A nanobody against a four-helix bundle protein

The starting design is a nanobody that sits against the helices of a four-helix bundle protein from a Candidatus Saccharibacteria bacterium. Every structure and binding outcome here is computed, with nothing measured.

Target: MANQRSLQIQEEMIQLSVDVITLCQKLSLPSSVVSQVTRSVTSIGANFTEAQDASSKRDFINKVFIAKKEASETKYWLAIIAKLTNDAGEVAELSERTQKFVMMLQKIVNTSKDANRKSPIVNASEMANR

Starting nanobody: QVQLQESGGGLVQAGGSLRLSCAASGRTSDILEMGWYRQAPGKERELVATITDGGFTTYADSVRGRFTIARDNAKNTVYLQMNSLNPEDTAVYYCNAYLGNPEILRLLDYWGQGTQVTVSS

Predicted complex (target, then binder):
């Protein structure tokens, strides 16, 4: 059965994408800016979803890291959009939601790398839980 | 690997306040987010509020402005301050911890046992 919070996070990523695209439809923005932010924001959830189908730890870490990079790029485009419009509040809200994912995805990467450095002997109680 | 202990539930009159607490223990360093969910009889479990390790919060629309989630990272404890309670807030409240387990390549939920909140008119 799918993890409930992971499915909710995926839905939050989908909703962020919808909200960014919807904002772009309300504004008179250059088509190249709309295309770039649309690609980057939709890639966050796509890569997060692929990470959940990972076949190895390296694959998992790589997909999560790509999702984080796309979230960082989305913030960059949102900063450009903020300077092209007077709607700073709505753009700031979208940027905050995106920053949440940047930080969450980075922690997943950090946690996964730290687990690689642990000695089996030092972690005997963790092994017993497997 | 993570154990969650909720406290603070009970019976309160409409308009009143309660503060729920949830202490996490065990392998807590991997926790990405903690939160509160609730389930009324005959309904699905629904999100109430979440807080990430970095302090970002999310609230259900039905509780925004009345409930506040806060986290004491040093104690791995989250709190839900519930103000202006009404009978529709009556439910079992569950603490949730969301974290990665890299050894099985999974992101996982851990749930508390739940604490009953009953709001009488």
């Amino acid at each position: 059965m799918a993890n409930q919070r992971s499915l909710q996070i995926q839905e939050e990523m989908i909703q962020l994408s919808v909200d960014v695209i919807t904002l772009c439809q309300k504004l008179s923005l250059p088509s190249s800016v709309v295309s770039q932010v649309t690609r980057s924001v939709t890639s966050i959830g796509a890569n997060f979803t692929e990470a959940q189908d990972a076949s190895s730890k390296r694959d998992f870490i790589n997909k999560v890291f790509i999702a984080k990079k796309e979230a960082s790029e989305t913030k960059y485009w949102l900063a450009i959009i903020a300077k092209l419009t007077n709607d700073a509040g709505e753009v700031a809200e979208l940027s905050e939601r995106t920053q949440k994912f940047v930080m969450m995805l980075q922690k997943i990467v950090n946690t996964s790398k730290d687990a690689n450095r642990k000695s089996p002997i030092v972690n005997a109680s963790e092994m017993a839980n497997r | 690997q993570v154990q969650l202990q909720e406290s603070g539930g009970g019976l309160v009159q409409a308009g009143g306040s309660l503060r729920l607490s949830c202490a996490a223990s065990g392998r807590t360093s991997d926790i990405l987010e903690m939160g509160w969910y609730r389930q009324a009889p005959g309904k699905e479990r629904e999100l109430v509020a979440t807080i990430t390790d970095g302090g970002f919060t999310t609230y259900a629309d039905s509780v925004r402005g009345r409930f506040t989630i806060a986290r004491d990272n040093a104690k791995n404890t989250v709190y839900l301050q519930m103000n202006s309670l009404n009978p529709e807030d009556t439910a079992v409240y569950y603490c949730n911890a969301y974290l990665g387990n890299p050894e099985i390549l999974r992101l996982l939920d851990y749930w508390g046992q739940g604490t009953q909140v009953t709001v009488s008119s």

Numbering runs sequentially along each chain, without an antibody scheme. The binder's CDR1 and CDR2 loops cover the target's helix from Glu96 to Thr111, with salt bridges from Glu33 to the target's Arg5 and Lys100, and from Asp53 to its Lys107. CDR3 touches the target's N-terminal stretch and the region around its Phe60. Each step mutates the parent, the best binder so far.

What does L32Y/D53L/E103L/L105M do? Predicted binding is far weaker, and the model cannot place the binder reliably. In the parent, Leu32 rests on the target's Met104, Lys107 and Ile108, Glu103 on its Arg130, and Leu105 on its Ser56 and Lys57. Leucine cannot keep the binder's Asp53 salt bridge, which may matter, but any of these mutations could contribute.

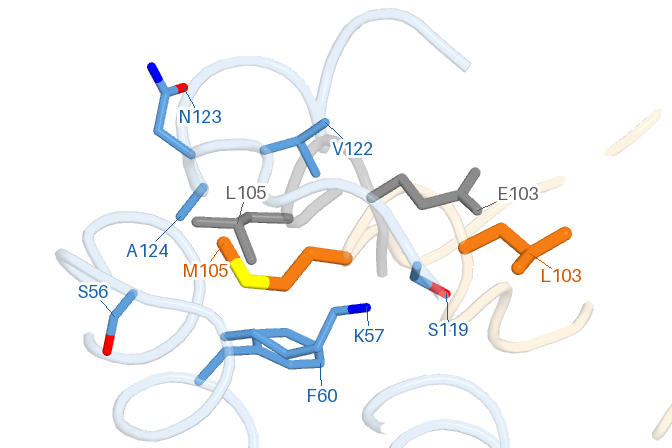
L105M and E103L near the target's Ser56, Lys57 and Phe60, with old side chains gray, new ones orange and target residues blue. Each close-up shows one of several predicted models, with close polar atoms joined by dashes; the discussion ignores those that don't recur across predictions.

How does CDR3 take L105T/L107S? The design is much less likely to bind, by the model, and finds no dependable pose. The parent's Leu107 nestles against the target's Phe48, Phe60 and Ile108. Small polar side chains at both positions probably leave this greasy patch poorly covered.

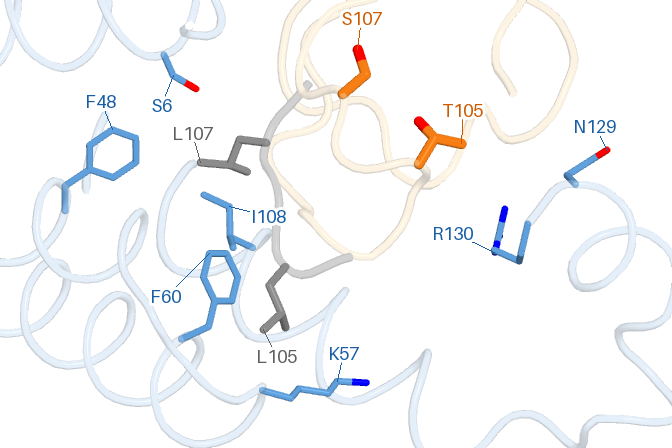
L107S and L105T laid onto the parent's pose, near the target's Phe48, Lys57, Phe60 and Ile108.

And I104T, in the same loop? It ranks about the same, so the parent stays. Neither side chain holds a steady contact with the target. The binder's Arg45 gains a backbone hydrogen bond to the target's Gln4, without evident benefit.

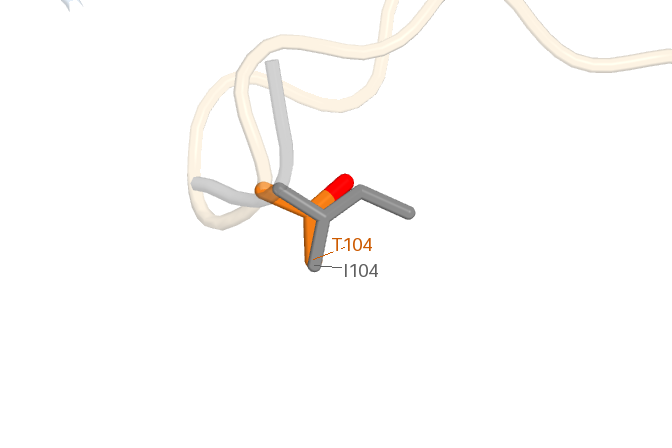
I104T, with no target residue near enough to draw.

What comes of D30K/F56Q, in CDR1 and CDR2? Predicted binding is weaker, and the binder sits differently. Its Asp30 touches the target's Thr111 in the parent, while its Phe56 lies across the target's Glu96, Gln99, Lys100 and Met103. Neither replacement keeps steady contact, and the lost ring is a plausible cause.

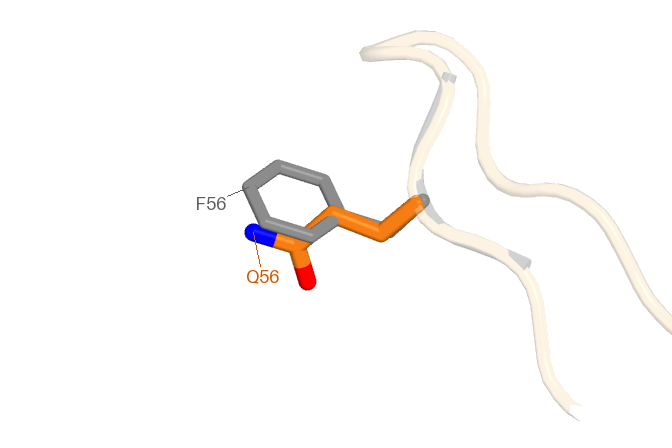
F56Q, with the old binder laid onto the new pose and no target residue near enough to draw.

How about T50Y/F56H/N101G/L105S? It ranks far worse, with no trustworthy pose. The parent's Thr50 and Asn101 only graze the target, whereas Phe56 and Leu105 pack against it. Making those two more polar may explain the drop, though the mutations cannot be separated.

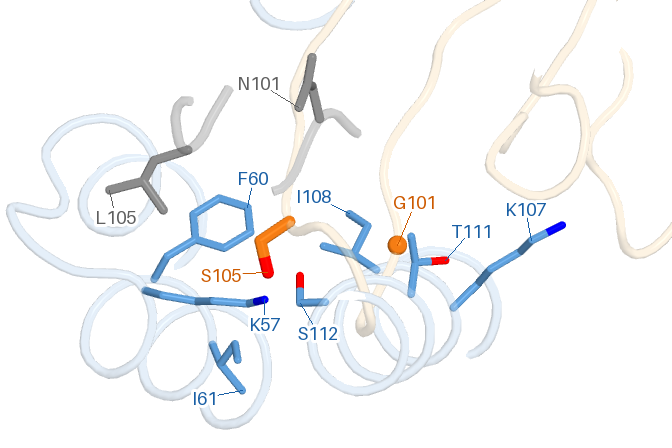
L105S and N101G laid onto the parent's pose, near the target's Lys57, Phe60 and Thr111.

Where does E33D/F56I/R106L/L107Y lead? It is expected to reduce affinity sharply, and the pose becomes uncertain. The parent's Arg106 hardly meets the target, but the other positions all engage it. Aspartate may be too short for the binder's Glu33 salt bridges, isoleucine lacks a flat ring, and tyrosine may crowd the space Leu107 fills.

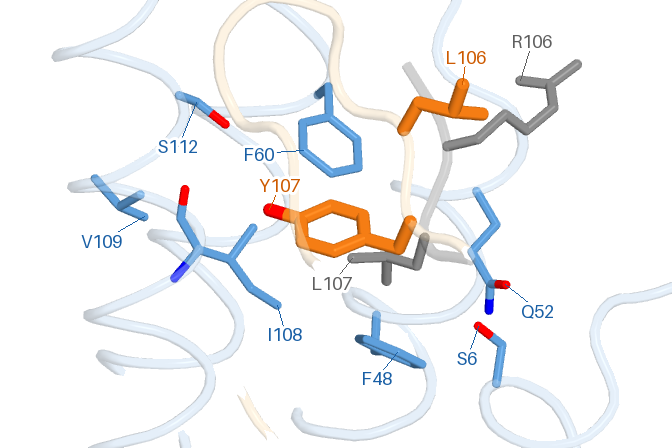
L107Y and R106L laid onto the parent's pose, near the target's Phe48, Gln52, Phe60 and Ile108.

What happens with D30S/L32F/D53Y/E103N? The design is less likely to bind, by the model. The binder's Phe32 trades the target's Met104 for Thr111, while Ser30 and Asn103 contribute little contact. Its Tyr53 still leans on the target's Lys107, but without a salt bridge, and its Ile31 loses a backbone hydrogen bond to that lysine. A looser hold there may be part of the cost.

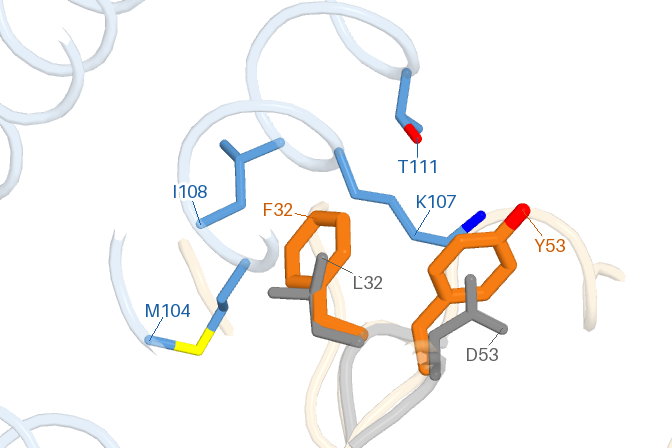
L32F and D53Y beside the target's Met104, Lys107, Ile108 and Thr111.

What does G54V/F56W do in CDR2? It ranks worse. Valine now packs on the target's Met103, and tryptophan covers the same residues as phenylalanine. However, the binder's Ser29 loses its backbone hydrogen bond to the target's Lys107, and its framework Tyr37 lets go of the target's Gln8. The added bulk may disturb how the binder sits.

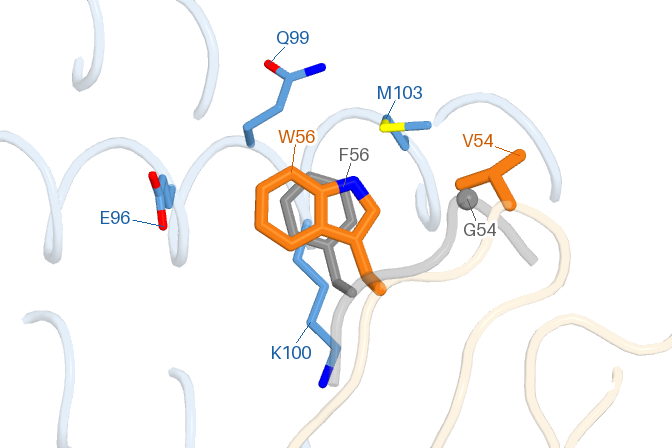
F56W and G54V beside the target's Glu96, Gln99, Lys100 and Met103.

What about R27Y/D109P? Predicted binding is much weaker, with no reliable placement. The parent's Arg27 has no steady partner, but its Asp109 hydrogen-bonds to the backbone of the target's Gln4 and Arg5. Proline has no carboxylate and constrains the loop, making it the likelier cause.

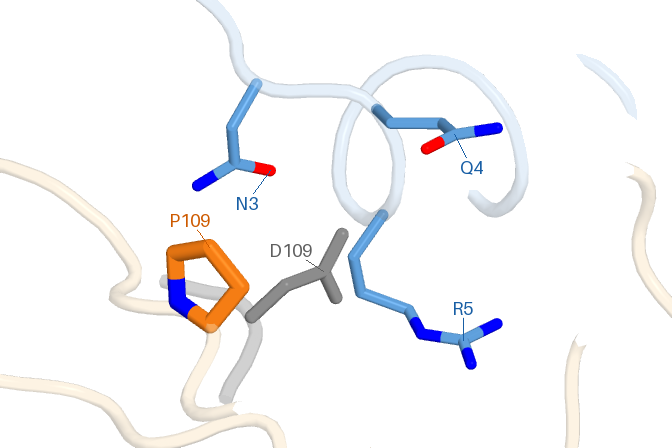
D109P beside the target's Asn3, Gln4 and Arg5.

And how does G100V/D109E fare? It is expected to enhance affinity, and becomes the parent. Where glycine made no steady contact, the binder's Val100 packs on the target's Phe60, Ile108 and Thr111. Its Glu109 keeps the hydrogen bonds to the target's backbone, and its Leu105 now reaches the target's Phe60. Fuller nonpolar coverage is a reasonable explanation, though neither mutation is tested alone.

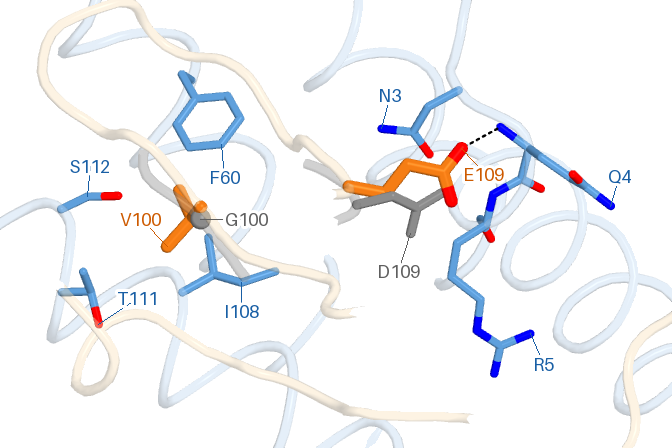
D109E and G100V near the target's Asn3, Gln4, Arg5, Phe60, Ile108 and Thr111.

What does L105W do from here? Predicted binding is stronger, and the mutation is kept. Leucine touches the target's Lys57 and Phe60; tryptophan retains both and adds Ser56. Its broad ring presumably covers more of the lysine's hydrocarbon stem and the neighbouring phenylalanine.

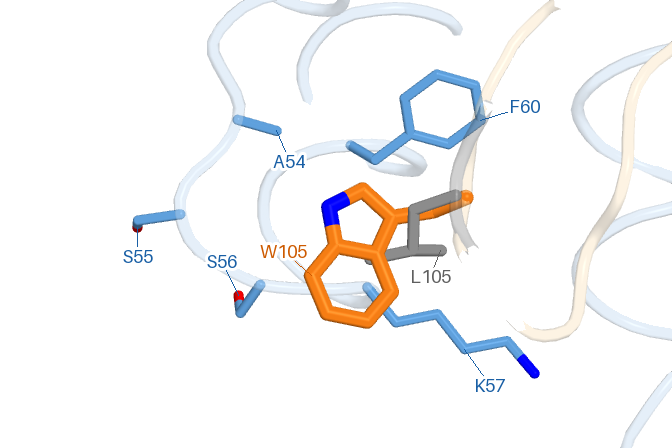
L105W beside the target's Ser56, Lys57 and Phe60.

What follows from T58D/I104T/W105I/L108Y? The design ranks better and takes over as parent. The pose shifts, and the binder's Ile105 gives up the target's Ser56 but reaches Ile61, Ser112, Ala115 and Asn116 alongside Lys57 and Phe60. The binder's Arg106 now packs on the target's Phe60 and hydrogen-bonds to its Ala54 backbone, while the binder's Glu103 makes a backbone hydrogen bond to the target's Lys57.

These gains apparently outweigh some packing lost by the binder's Val100 and Pro102, and the placement of its Asp58 near the like-charged Glu12 of the target. The binder's Thr104 and Tyr108 only brush the surface. No single mutation can take the credit.

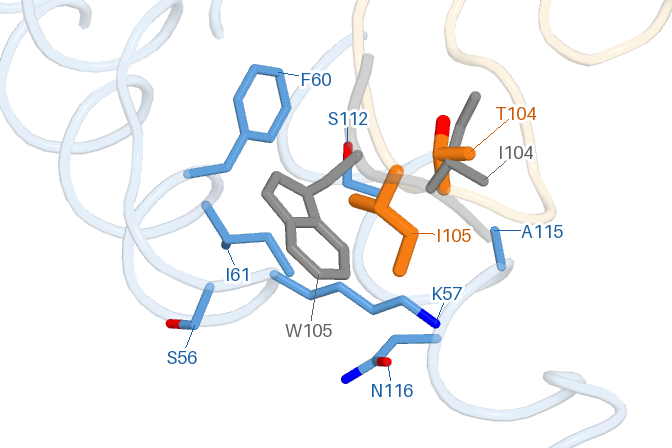
W105I and I104T near the target's Lys57, Phe60, Ile61, Ser112, Ala115 and Asn116.

What is the effect of R106E? The design is less likely to bind, by the model. Glutamate keeps neither of arginine's contacts, with the target's Ala54 and Phe60, and the binder's Ile105 slips off the target's Ile61. Arginine's long stem and hydrogen-bond donors seem to suit this site.

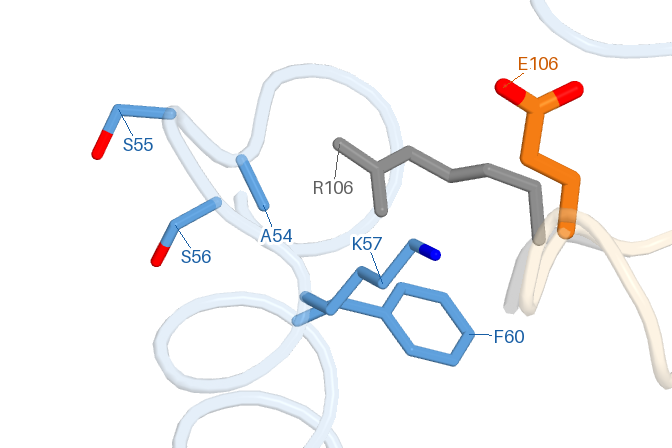
R106E near the target's Ala54, Lys57 and Phe60.

And next door, I105D? It is expected to reduce affinity. Aspartate hydrogen-bonds to the target's Ser112 and still touches Lys57, but leaves Phe60, Ile61, Ala115 and Asn116. The new bond apparently cannot repay the lost packing and the cost of a charge among nonpolar groups.

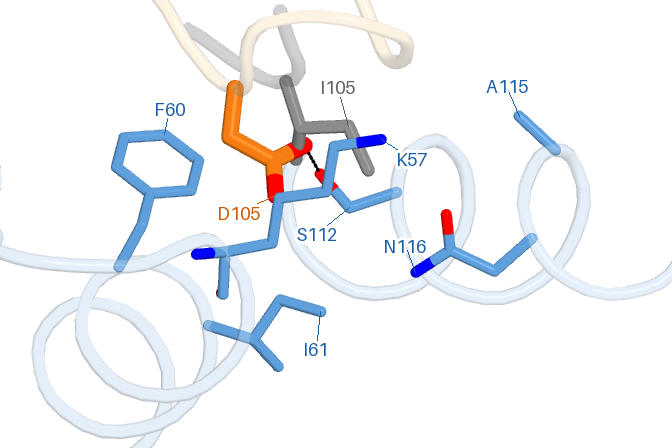
I105D near the target's Lys57, Phe60, Ile61 and Ser112.

How does R106N compare with the parent? Predicted binding is weaker. Asparagine holds no steady contact, and the binder's Ile105 loses the target's Ile61 and Asn116. Since a neutral residue also falls short, glutamate's negative charge is probably not the whole story: arginine's reach seems to matter.

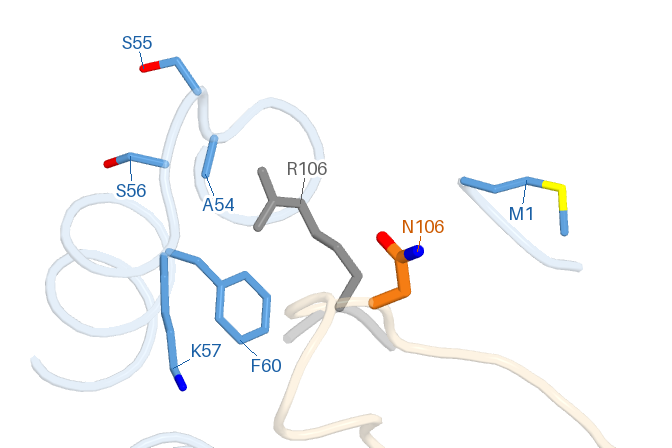
R106N near the target's Ala54, Lys57 and Phe60.

What happens with L32I/T52A/R106S/L107E? It ranks far worse, and the model settles on no convincing pose. In the parent, Leu32 packs on the target's Lys107 and Ile108, and Thr52 on its Lys100. Beyond altering these and removing the arginine, the step puts a charge where the binder's Leu107 meets the target's Phe48, Phe60 and Ile108, which is probably costly.

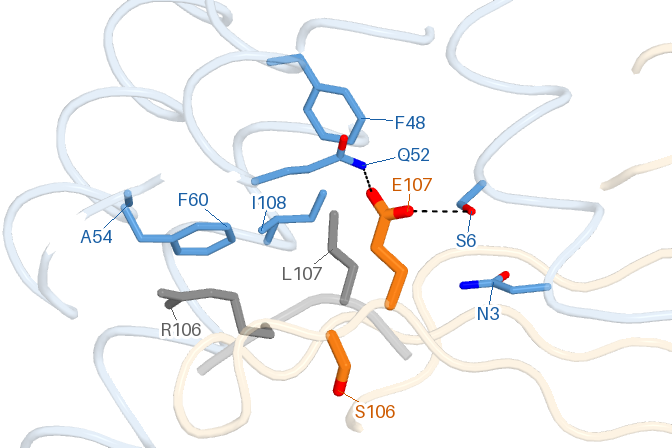
L107E and R106S near the target's Phe48, Ala54, Phe60 and Ile108.

The best design overall carries T58D/G100V/I104T/L105I/L108Y/D109E. It has a confidently modelled interface, and its predicted binding is far stronger than the start's.

Final nanobody: QVQLQESGGGLVQAGGSLRLSCAASGRTSDILEMGWYRQAPGKERELVATITDGGFTDYADSVRGRFTIARDNAKNTVYLQMNSLNPEDTAVYYCNAYLVNPETIRLYEYWGQGTQVTVSS

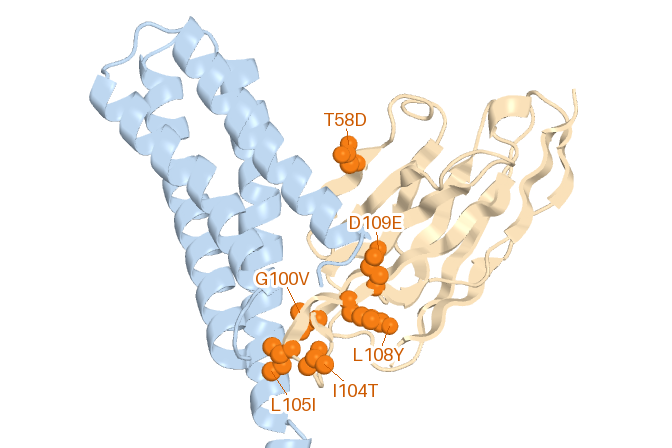
The whole final complex, with the target pale blue, the binder pale orange and side chains that differ from the start as orange spheres.

So what does this target want? The predictions favor nonpolar CDR3 side chains around the target's Phe48, Phe60, Ile61 and Ile108, supplied here by the binder's Val100, Ile105 and Leu107. Single mutations give the clearest evidence: binder position 105 prefers tryptophan to leucine and, in the shifted pose, isoleucine to aspartate, while 106 prefers arginine to glutamate or asparagine.

Less directly, since these positions change only in combinations, the predictions favor an acid at binder position 109 for the target's N-terminal backbone, Glu33 and Asp53 for the target's Arg5 and Lys107, and Leu32 and Phe56 for packing along its helix. They argue against polar or charged side chains at binder positions 105 and 107, proline at 109, and added bulk at 54 and 56 together.